A surface crowded with aspartates and glutamates poses an awkward problem: a binder has to cover carboxylates that are comfortable in water, while also fitting the aromatic rings among them. The target here was such a site on Immunity protein 10 from Paracoccaceae, and the binder was an antibody Fv.

Target sequence: MADIEIRAQAFWTDTEDGTIAVGFASSEDPDDGYVLFEGTAGAPVKTVYVEVSDEIFGSDDAIEAVAFTDTGFTLTLTPRAASKFGMVREVEVHVAPDDAGGAAALVALKSLLG

Starting design: VH: QITLKESGPTLVKPTQTLTLTCTVSGFMFMFFPIHWIRQPPGKALEWLGVIGKRGNAYYNAAFMSRLTITKDNSKNQVVLTMNNMDPVDTATYYCARLVKKLKAFQYWGQGTLVTVSS VL: DIQMTQSPSSLSASVGDRVTITCKASQDISDYLAWYQQKPGKAPKLLIYDASTRHTGVPDRFSGSGYGTDFTFTISSLQPEDIATYFCQQSYSYPYTFGQGTKLEIK

Here is the predicted structure of the unmutated complex.
């Protein structure tokens, strides 16, 4: 069972000037939970900034793994980042299959990490 | 397209209260802190403060006694209010978005001139 | 507050010249330093972040270096379009602070 589960209903993909910011949120209220990723196209994954549900729970070099599924992904944080993020190791994100904004966000995230 | 736009330009008299509105578009505004920064003519930029995604504000101590920053998520607006304006407060005022990955301000409004004179 | 002291305040150089601008922080800010270009009547434009990393789309002639308190910004071969004011900014702690700027002119 993941430490945090986000049934995402709000999404953003900001891709200006080679900077990629992509986010998945339970709602348009940040207090309901979110995860966001910020990086530059073609840069190493270790340089990607990850923030989970609060701006104080953010770091680069935080990604141990991201496992994509047909309906979302599971983010595994490194042990160092998990400690910094309040003992959060796994974040599970669900995206409805017919949500165009969610599909676009998943594509953007794959591009950022790939 | 990410945009930020300050209201104005504005002329105020000394002792009056300044109110500026930053209207944002092209991003999920409620998930990003918005900063206010000003630049007096011919001088360095001065950071005024930030409003966080939960509506909490942090202010530069030099302005803290007369500065208020608030936001209205339904209108995509951040409002700066500064009391007791003085001619030395004449400046171009910017709202800006910091990009956490860059630890720097990538997105700026065009700026708005505020003139304080009798 | 962390004070950012920039030198020189103004600089005149010829096209093709190497231009160097320095920025000194009053305390250790690690690499939390950005360089901006600002043309008259315009908002600042980000050039360098993390002291030495060029922002996307910024020409290779612009570079930055430094760590801790002493930082350097360089234009390797000055171009006519580089006429602007350049300044540094620390993002280590609130309040964020800016250098006073270097006005760059072409001879």
């Amino acid at each position: 069972m993941a430490d945090i589960e986000i049934r995402a209903q709000a999404f953003w993909t900001d891709t200006e000037d080679g900077t990629i910011a992509v986010g998945f949120a339970s709602s348009e209220d940040p207090d309901d939970g979110y995860v966001l990723f910020e990086g530059t196209a073609g840069a190493p994954v270790k340089t990607v900034y990850v923030e989970v549900s609060d701006e104080i729970f953010g770091s680069d070099d935080a990604i141990e793994a991201v496992a994509f599924t047909d309906t979302g992904f599971t983010l595994t944080l490194t042990p160092r980042a998990a400690s910094k993020f309040g003992m959060v190791r796994e974040v599970e994100v669900h995206v409805a299959p017919d949500d165009a904004g969610g599909a676009a966000a998943l594509v953007a995230l794959k591009s950022l990490l790939g | 397209q990410i945009t930020l736009k300050e209201s104005g330009p504005t002329l105020v008299k000394p002792t009056q209260t300044l109110t500026l509105t930053c209207t944002v578009s092209g991003f999920m505004f409620m998930f990003f802190p918005i900063h206010w920064i000003r630049q007096p003519p011919g001088k360095a930029l001065e950071w005024l403060g930030v409003i966080g995604k939960r509506g909490n504000a942090y202010y530069n101590a030099a302005f803290m006694s007369r500065l208020t920053i608030t936001k209205d998520n339904s209108k995509n607006q951040v409002v700066l209010t500064m009391n007791n304006m003085d001619p030395v407060d004449t400046a171009t005022y910017y709202c800006a978005r910091l990009v956490k990955k860059l630890k720097a301000f990538q997105y700026w409004g065009q700026g708005t001139l505020v003139t304080v004179s009798s | 507050d962390i004070q950012m002291t920039q030198s020189p305040s103004s600089l005149s150089a010829s096209v093709g010249d190497r231009v160097t601008i320095t920025c000194k922080a009053s305390q250790d800010i690690s690499d939390y330093l950005a360089w901006y270009q600002q043309k008259p009547g315009k908002a600042p434009k980000l050039l360098i972040y993390d002291a030495s990393t060029r922002h996307t789309g910024v020409p290779d002639r612009f570079s930055g270096s430094g760590y801790g308190t002493d930082f350097t910004f360089t234009i390797s071969s000055l171009q006519p379009e580089d006429i602007a004011t350049y300044f540094c900014q620390q993002s280590y702690s609130y309040p964020y602070t800016f250098g006073q700027g270097t006005k760059l002119e072409i001879k």

Nothing was measured at the bench; all structures and effects on binding were computed. Heavy- and light-chain residues carry the prefixes H: and L:, target residues carry none, and numbering runs sequentially along each chain.

The first design was H:Phe31→Leu/H:Phe32→Leu, in CDR-H1. Both rings had touched Trp12, and H:Phe31 also lay against Ala25, Glu28, Pro30 and Tyr34. Predicted binding with this pair worsened sharply. No reliable complex emerged; leucines may be poor substitutes for flat rings here, though the two effects could not be separated.

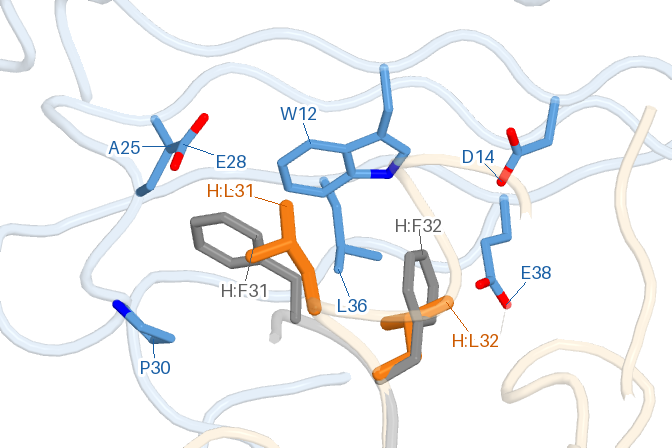
H:Phe31→Leu/H:Phe32→Leu is overlaid on the earlier pose near Trp12, Ala25 and Pro30, with old side chains gray, new ones orange and target residues blue. The close-ups each come from a single predicted structure, whose polar contacts are dashed; only those that persist from model to model count as bonds in the text.

In H:Met28→Phe/H:Lys100→His, the methionine had rested on Trp12 and Glu28, while the CDR-H3 lysine touched Tyr49, paired with Glu51 and made a backbone hydrogen bond to Glu38. This mutant was expected to bind far less avidly than the current lead, still the starting design. Its placement was uncertain, and either added bulk or lost charge could have been responsible.

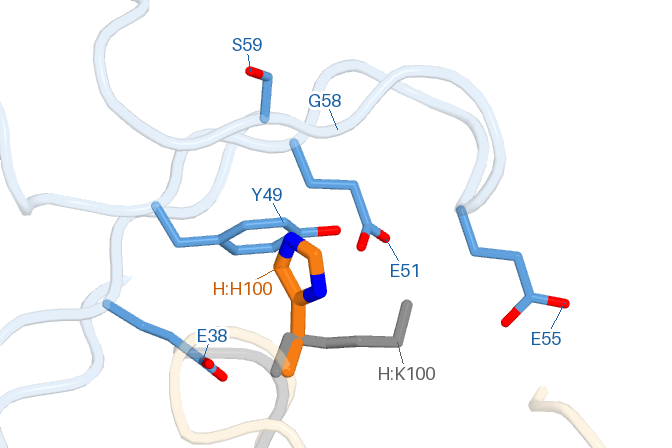
H:Lys100→His is overlaid on the earlier pose beside Glu38, Tyr49 and Glu51.

H:Lys101→Asn replaced a CDR-H3 lysine that touched Glu38 and Thr47 and had a backbone hydrogen bond to Glu38. For this binder, the substitution greatly helped predicted binding, and the design became the current lead. The asparagine lay against Glu38 and Gly39 and hydrogen-bonded to Thr40. H:Arg97 gained a salt bridge to Glu38, although H:Lys53 lost its hydrogen bond to Tyr34. A short amide probably fitted this strand better than a long cation with no salt bridge.

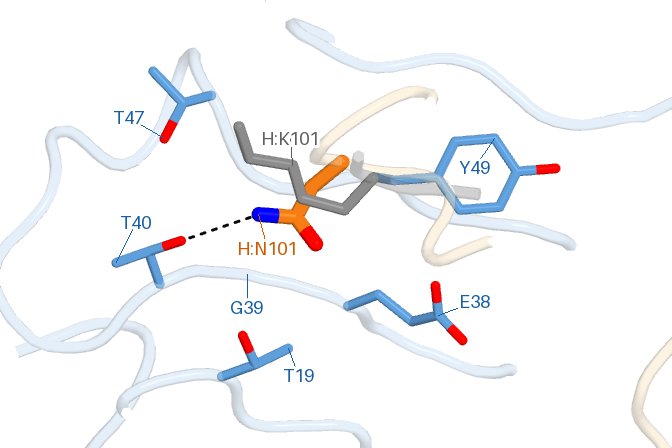
H:Lys101→Asn is shown with Glu38, Gly39, Thr40 and Thr47.

H:Met28→Pro altered the CDR-H1 residue spanning Trp12 and Glu28. Introducing it decreased computed affinity steeply. Proline still met Trp12 but no longer Glu28, suggesting that methionine's reach or flexibility mattered.

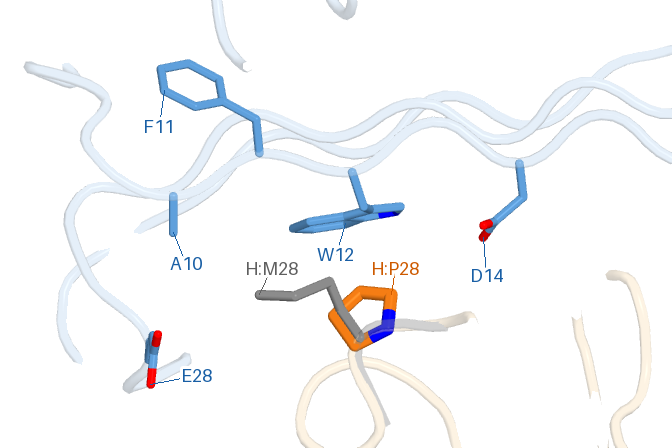
H:Met28→Pro is shown with Trp12 and Glu28.

H:Arg54→Lys changed a CDR-H2 residue that formed salt bridges with Asp31 and Asp54 and hydrogen-bonded to the Ser53 backbone. Modelled binding held, and the current lead stayed. Lysine kept the Asp54 bridge and a contact with Asp31, which apparently sufficed.

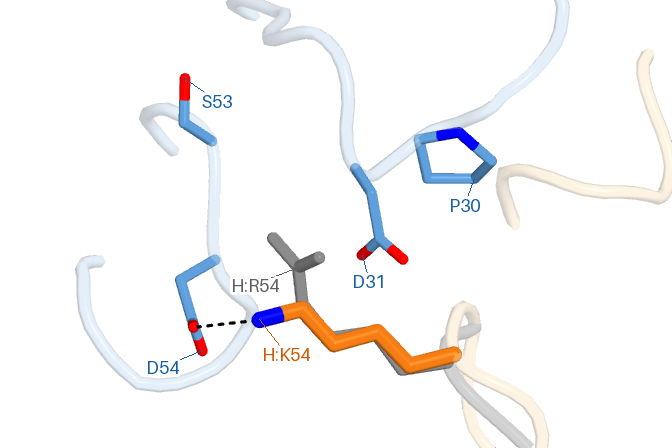
H:Arg54→Lys is shown with Asp31, Ser53 and Asp54.

H:Lys100→Glu/H:Tyr107→Lys reversed the charge facing Glu51 and replaced a CDR-H3 ring lying against Glu16. The mutant was predicted to bind much less avidly than the current lead. H:Lys107 paired with Glu16, but H:Glu100 made no bridge to Glu51, and H:Arg97 lost its bridge to Asp14. Repulsion around H:Glu100 was a plausible cause, though not an isolated one.

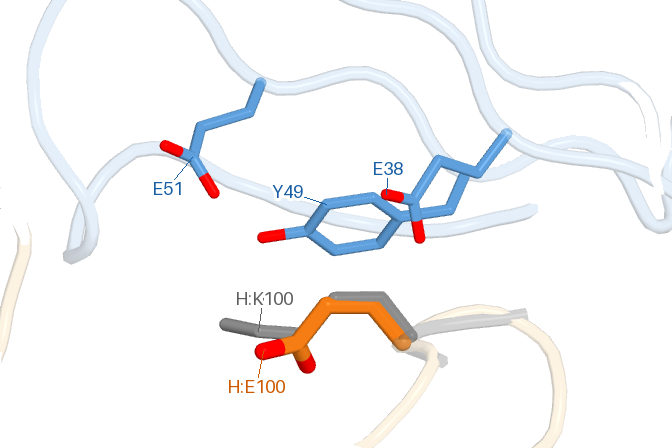
H:Lys100→Glu is shown with Glu38, Tyr49 and Glu51.

L:Thr56→Tyr enlarged a CDR-L2 residue that touched Asp17 and Gly18 and hydrogen-bonded to the Asp17 backbone. The substitution was computed to be binding-neutral and was not kept. Tyrosine covered the same loop without the hydrogen bond, which therefore seemed dispensable.

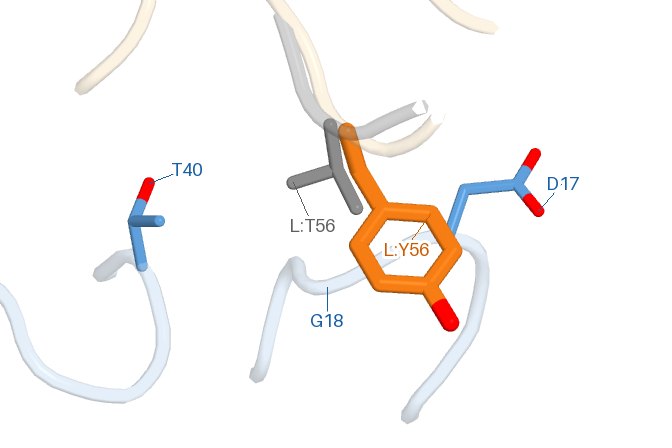
L:Thr56→Tyr is shown with Asp17 and Gly18.

H:Arg97→Gly removed the CDR-H3 side chain bridging Asp14 and Glu38. Introducing it greatly decreased predicted affinity. Glycine made no lasting contact, and the antibody sat differently on the target. Both the missing charge and a looser loop base could have contributed.

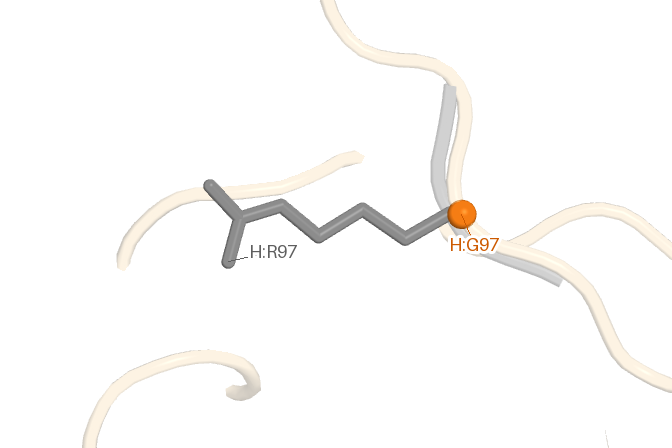
H:Arg97→Gly is shown with the old binder overlaid on the new pose.

H:Gly26→Asp added a side chain where CDR-H1 had only grazed Asp14. Predicted binding worsened markedly. The aspartate found no stable partner, while H:Phe27 reached Glu28 and H:Lys100 lost its packing against Glu38. An acid may have been unwelcome near Asp14, or the loop may have needed glycine's freedom.

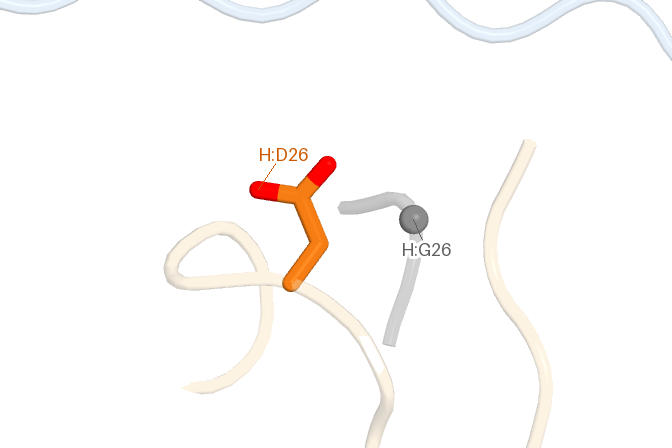
H:Gly26→Asp is shown with the old binder overlaid on the new pose.

H:Lys100→Ala/H:Asn101→Gln changed the lysine engaging Glu38, Tyr49 and Glu51, along with the asparagine bonded to Thr40. The mutant was expected to bind far less avidly than the current lead. It could not be placed with confidence. Alanine cannot pair with Glu51 and glutamine might overshoot Thr40, but their shares of the loss were unknown.

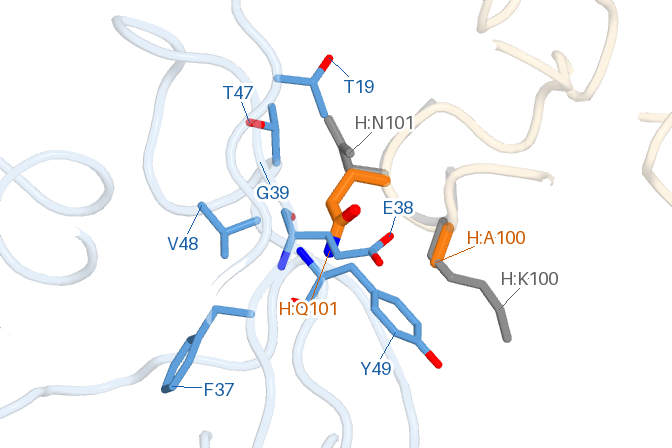
H:Lys100→Ala/H:Asn101→Gln is overlaid on the earlier pose near Glu38, Gly39 and Tyr49.

L:Thr56→Gln returned to the threonine beside Asp17 and Gly18. For this binder, it was predicted to be binding-neutral, leaving the current lead in place. Glutamine touched both residues without the hydrogen bond, and H:Arg97 lost its Glu38 bridge. This light-chain position again appeared tolerant.

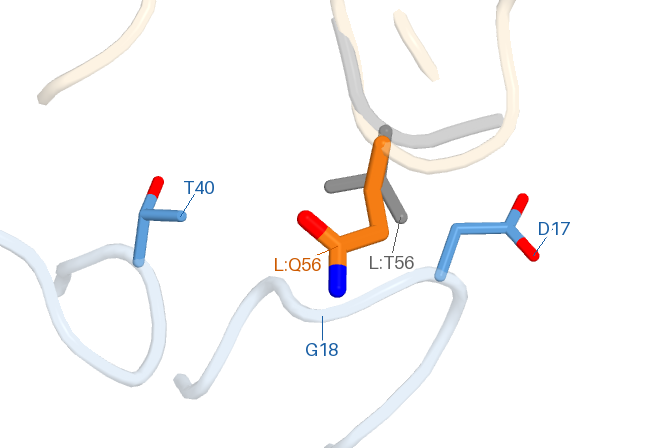
L:Thr56→Gln is shown with Asp17 and Gly18.

H:Arg97→Gly/H:Gln106→Asn removed the partner of Asp14 and Glu38 and shortened a CDR-H3 amide bonded to Thr19 and the Glu16 backbone. Introducing the pair cut computed affinity severely. No dependable pose resulted. The glycine had been very costly alone, so little could be inferred about the asparagine.

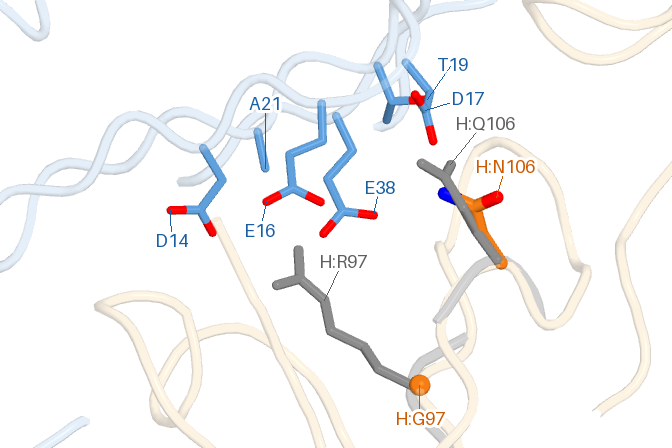
H:Arg97→Gly/H:Gln106→Asn is overlaid on the earlier pose near Asp14, Glu16, Thr19 and Glu38.

In H:Phe27→Leu/H:Tyr107→Phe, the CDR-H1 phenylalanine had brushed Asp14 and the tyrosine had leaned on Glu16. Modelled binding with this pair worsened greatly. H:Leu27 made no persistent contact, H:Phe107 still met Glu16, and H:Lys100 lost its packing against Glu38. These modest shifts did not explain so large a drop.

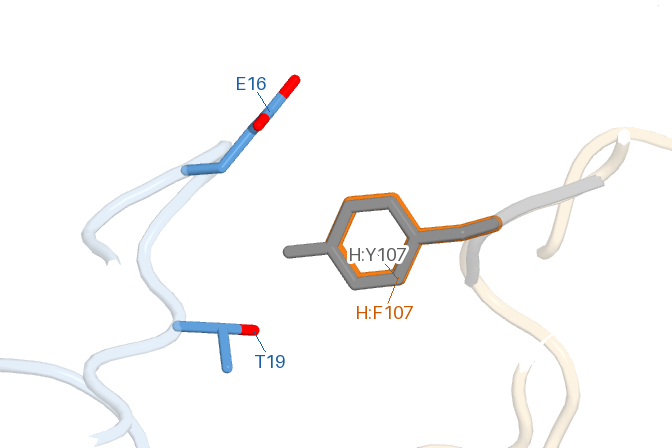
H:Tyr107→Phe is shown with Glu16 and Thr19.

H:Phe31→Tyr added a hydroxyl to the ring nestled among Trp12, Ala25, Glu28, Pro30 and Tyr34. The mutant was predicted to bind far less avidly than the current lead. Tyrosine lost those neighbours and merely skimmed Glu55, so the niche probably lacked room or a partner for the hydroxyl.

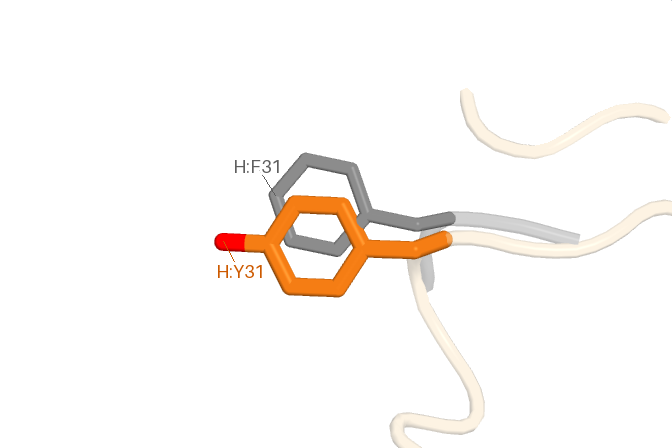
H:Phe31→Tyr is shown with the old binder overlaid on the new pose.

H:Lys53→Ala trimmed a CDR-H2 lysine that touched Pro30 and Tyr34 and formed salt bridges with Glu51 and Glu55. The substitution helped predicted binding and joined H:Asn101 in the current lead. Alanine kept the Pro30 contact and made a backbone hydrogen bond to Glu55, while H:Phe32 reached Ala21 and H:Pro33 reached Glu55. A closer fit may have outweighed the lost bridges, whose attraction is partly spent on shedding water.

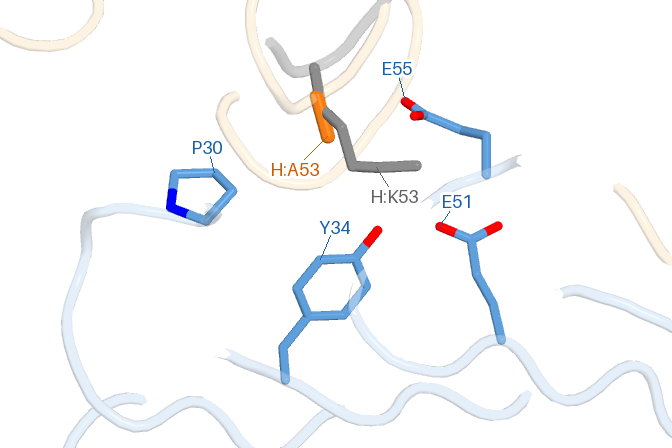
H:Lys53→Ala is shown with Pro30, Tyr34, Glu51 and Glu55.

H:Met30→Pro/H:Lys103→Arg replaced a CDR-H1 methionine against the target's Pro30 and a CDR-H3 lysine scarcely reaching Asp60. Introducing the pair increased predicted affinity, and both were carried forward. The proline kept the methionine's contact, the arginine formed a salt bridge with Asp60, and H:Phe31 gained Asp29, although H:Ile2 and H:Arg97 let go of Asp14. A stiffer loop, the new bridge or both could have accounted for the gain.

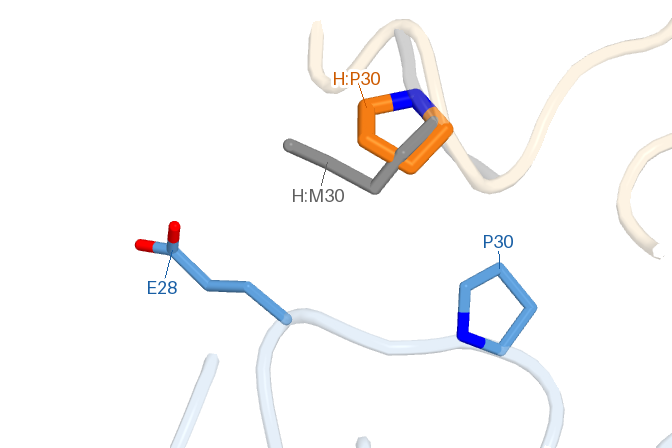
H:Met30→Pro is shown with the target's Glu28 and Pro30.

H:Tyr107→Arg/L:Thr56→Ile exchanged the ring on Glu16 and the threonine bonded to the Asp17 backbone. Computed binding worsened relative to the current lead. Arginine paired with Glu16 and Asp17, but isoleucine lacked the threonine's hydrogen bond, and H:Ile2 lost its backbone bond to Glu16. The new bridges apparently did not repay the disruption, though neither substitution was tested alone.

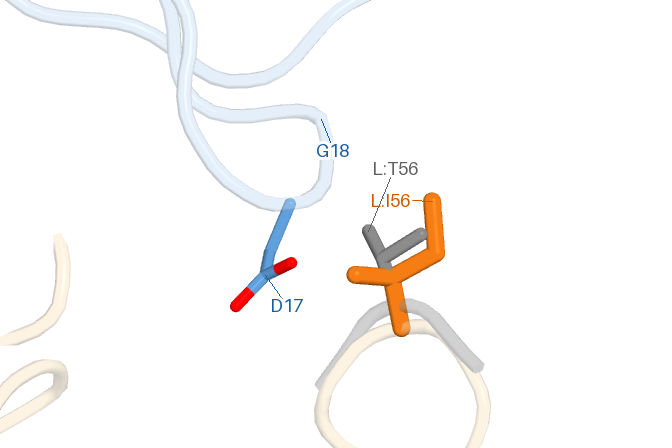
L:Thr56→Ile is shown with Asp17 and Gly18.

H:Phe31→Pro/H:Phe32→Lys replaced both rings on Trp12, including the one extending to Ala25, Pro30 and Tyr34. The mutant was expected to bind much less avidly than the current lead. The antibody adopted another pose, with H:Lys32 paired to Glu55 and H:Pro31 just grazing it, consistent with the loss of an aromatic anchor.

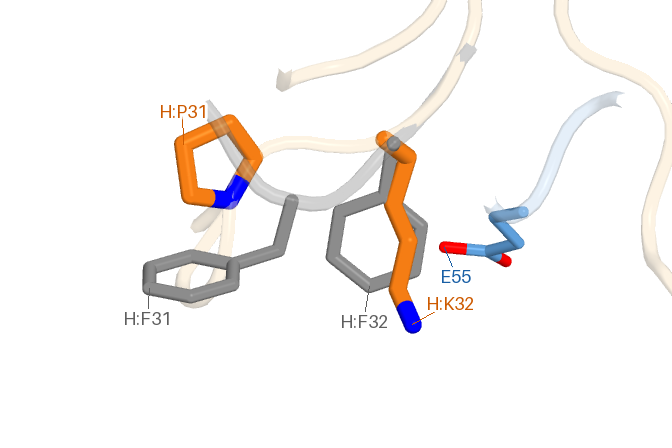
H:Phe31→Pro/H:Phe32→Lys is shown near Glu55, with the old binder overlaid on the new pose.

The best design overall carried H:Met30→Pro/H:Lys53→Ala/H:Lys101→Asn/H:Lys103→Arg. It was predicted to bind far better than the start, with a confidently modelled interface.

Final design: VH: QITLKESGPTLVKPTQTLTLTCTVSGFMFPFFPIHWIRQPPGKALEWLGVIGARGNAYYNAAFMSRLTITKDNSKNQVVLTMNNMDPVDTATYYCARLVKNLRAFQYWGQGTLVTVSS VL: DIQMTQSPSSLSASVGDRVTITCKASQDISDYLAWYQQKPGKAPKLLIYDASTRHTGVPDRFSGSGYGTDFTFTISSLQPEDIATYFCQQSYSYPYTFGQGTKLEIK

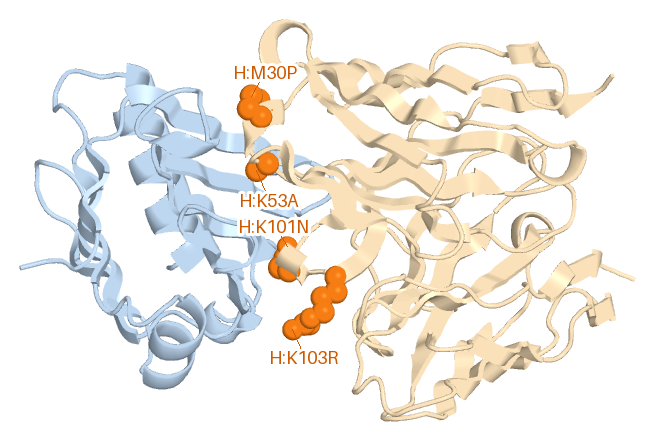
The final complex is shown with the target pale blue, the binder pale orange and the side chains that differ from the start as orange spheres.

Taken together, the predictions favored an aromatic anchor in CDR-H1 and well-placed cations in CDR-H3. The surface around Trp12 called for phenylalanine at H:31, supported by H:Met28 and probably H:Phe32. The acidic strands suited H:Arg97 near Glu38 and, judging from paired substitutions, H:Lys100 near Glu51. Positive charge was not preferred everywhere: a short amide at H:101 and a small side chain at H:53 both outranked lysine. H:Pro30 and H:Arg103 were favored as a pair, while H:54 accepted either arginine or lysine and L:56 tolerated tyrosine or glutamine. The predictions argued against altering the H:Phe31 ring, putting proline at H:28, stripping the side chain from H:97, or bringing new acids close to the target's carboxylates.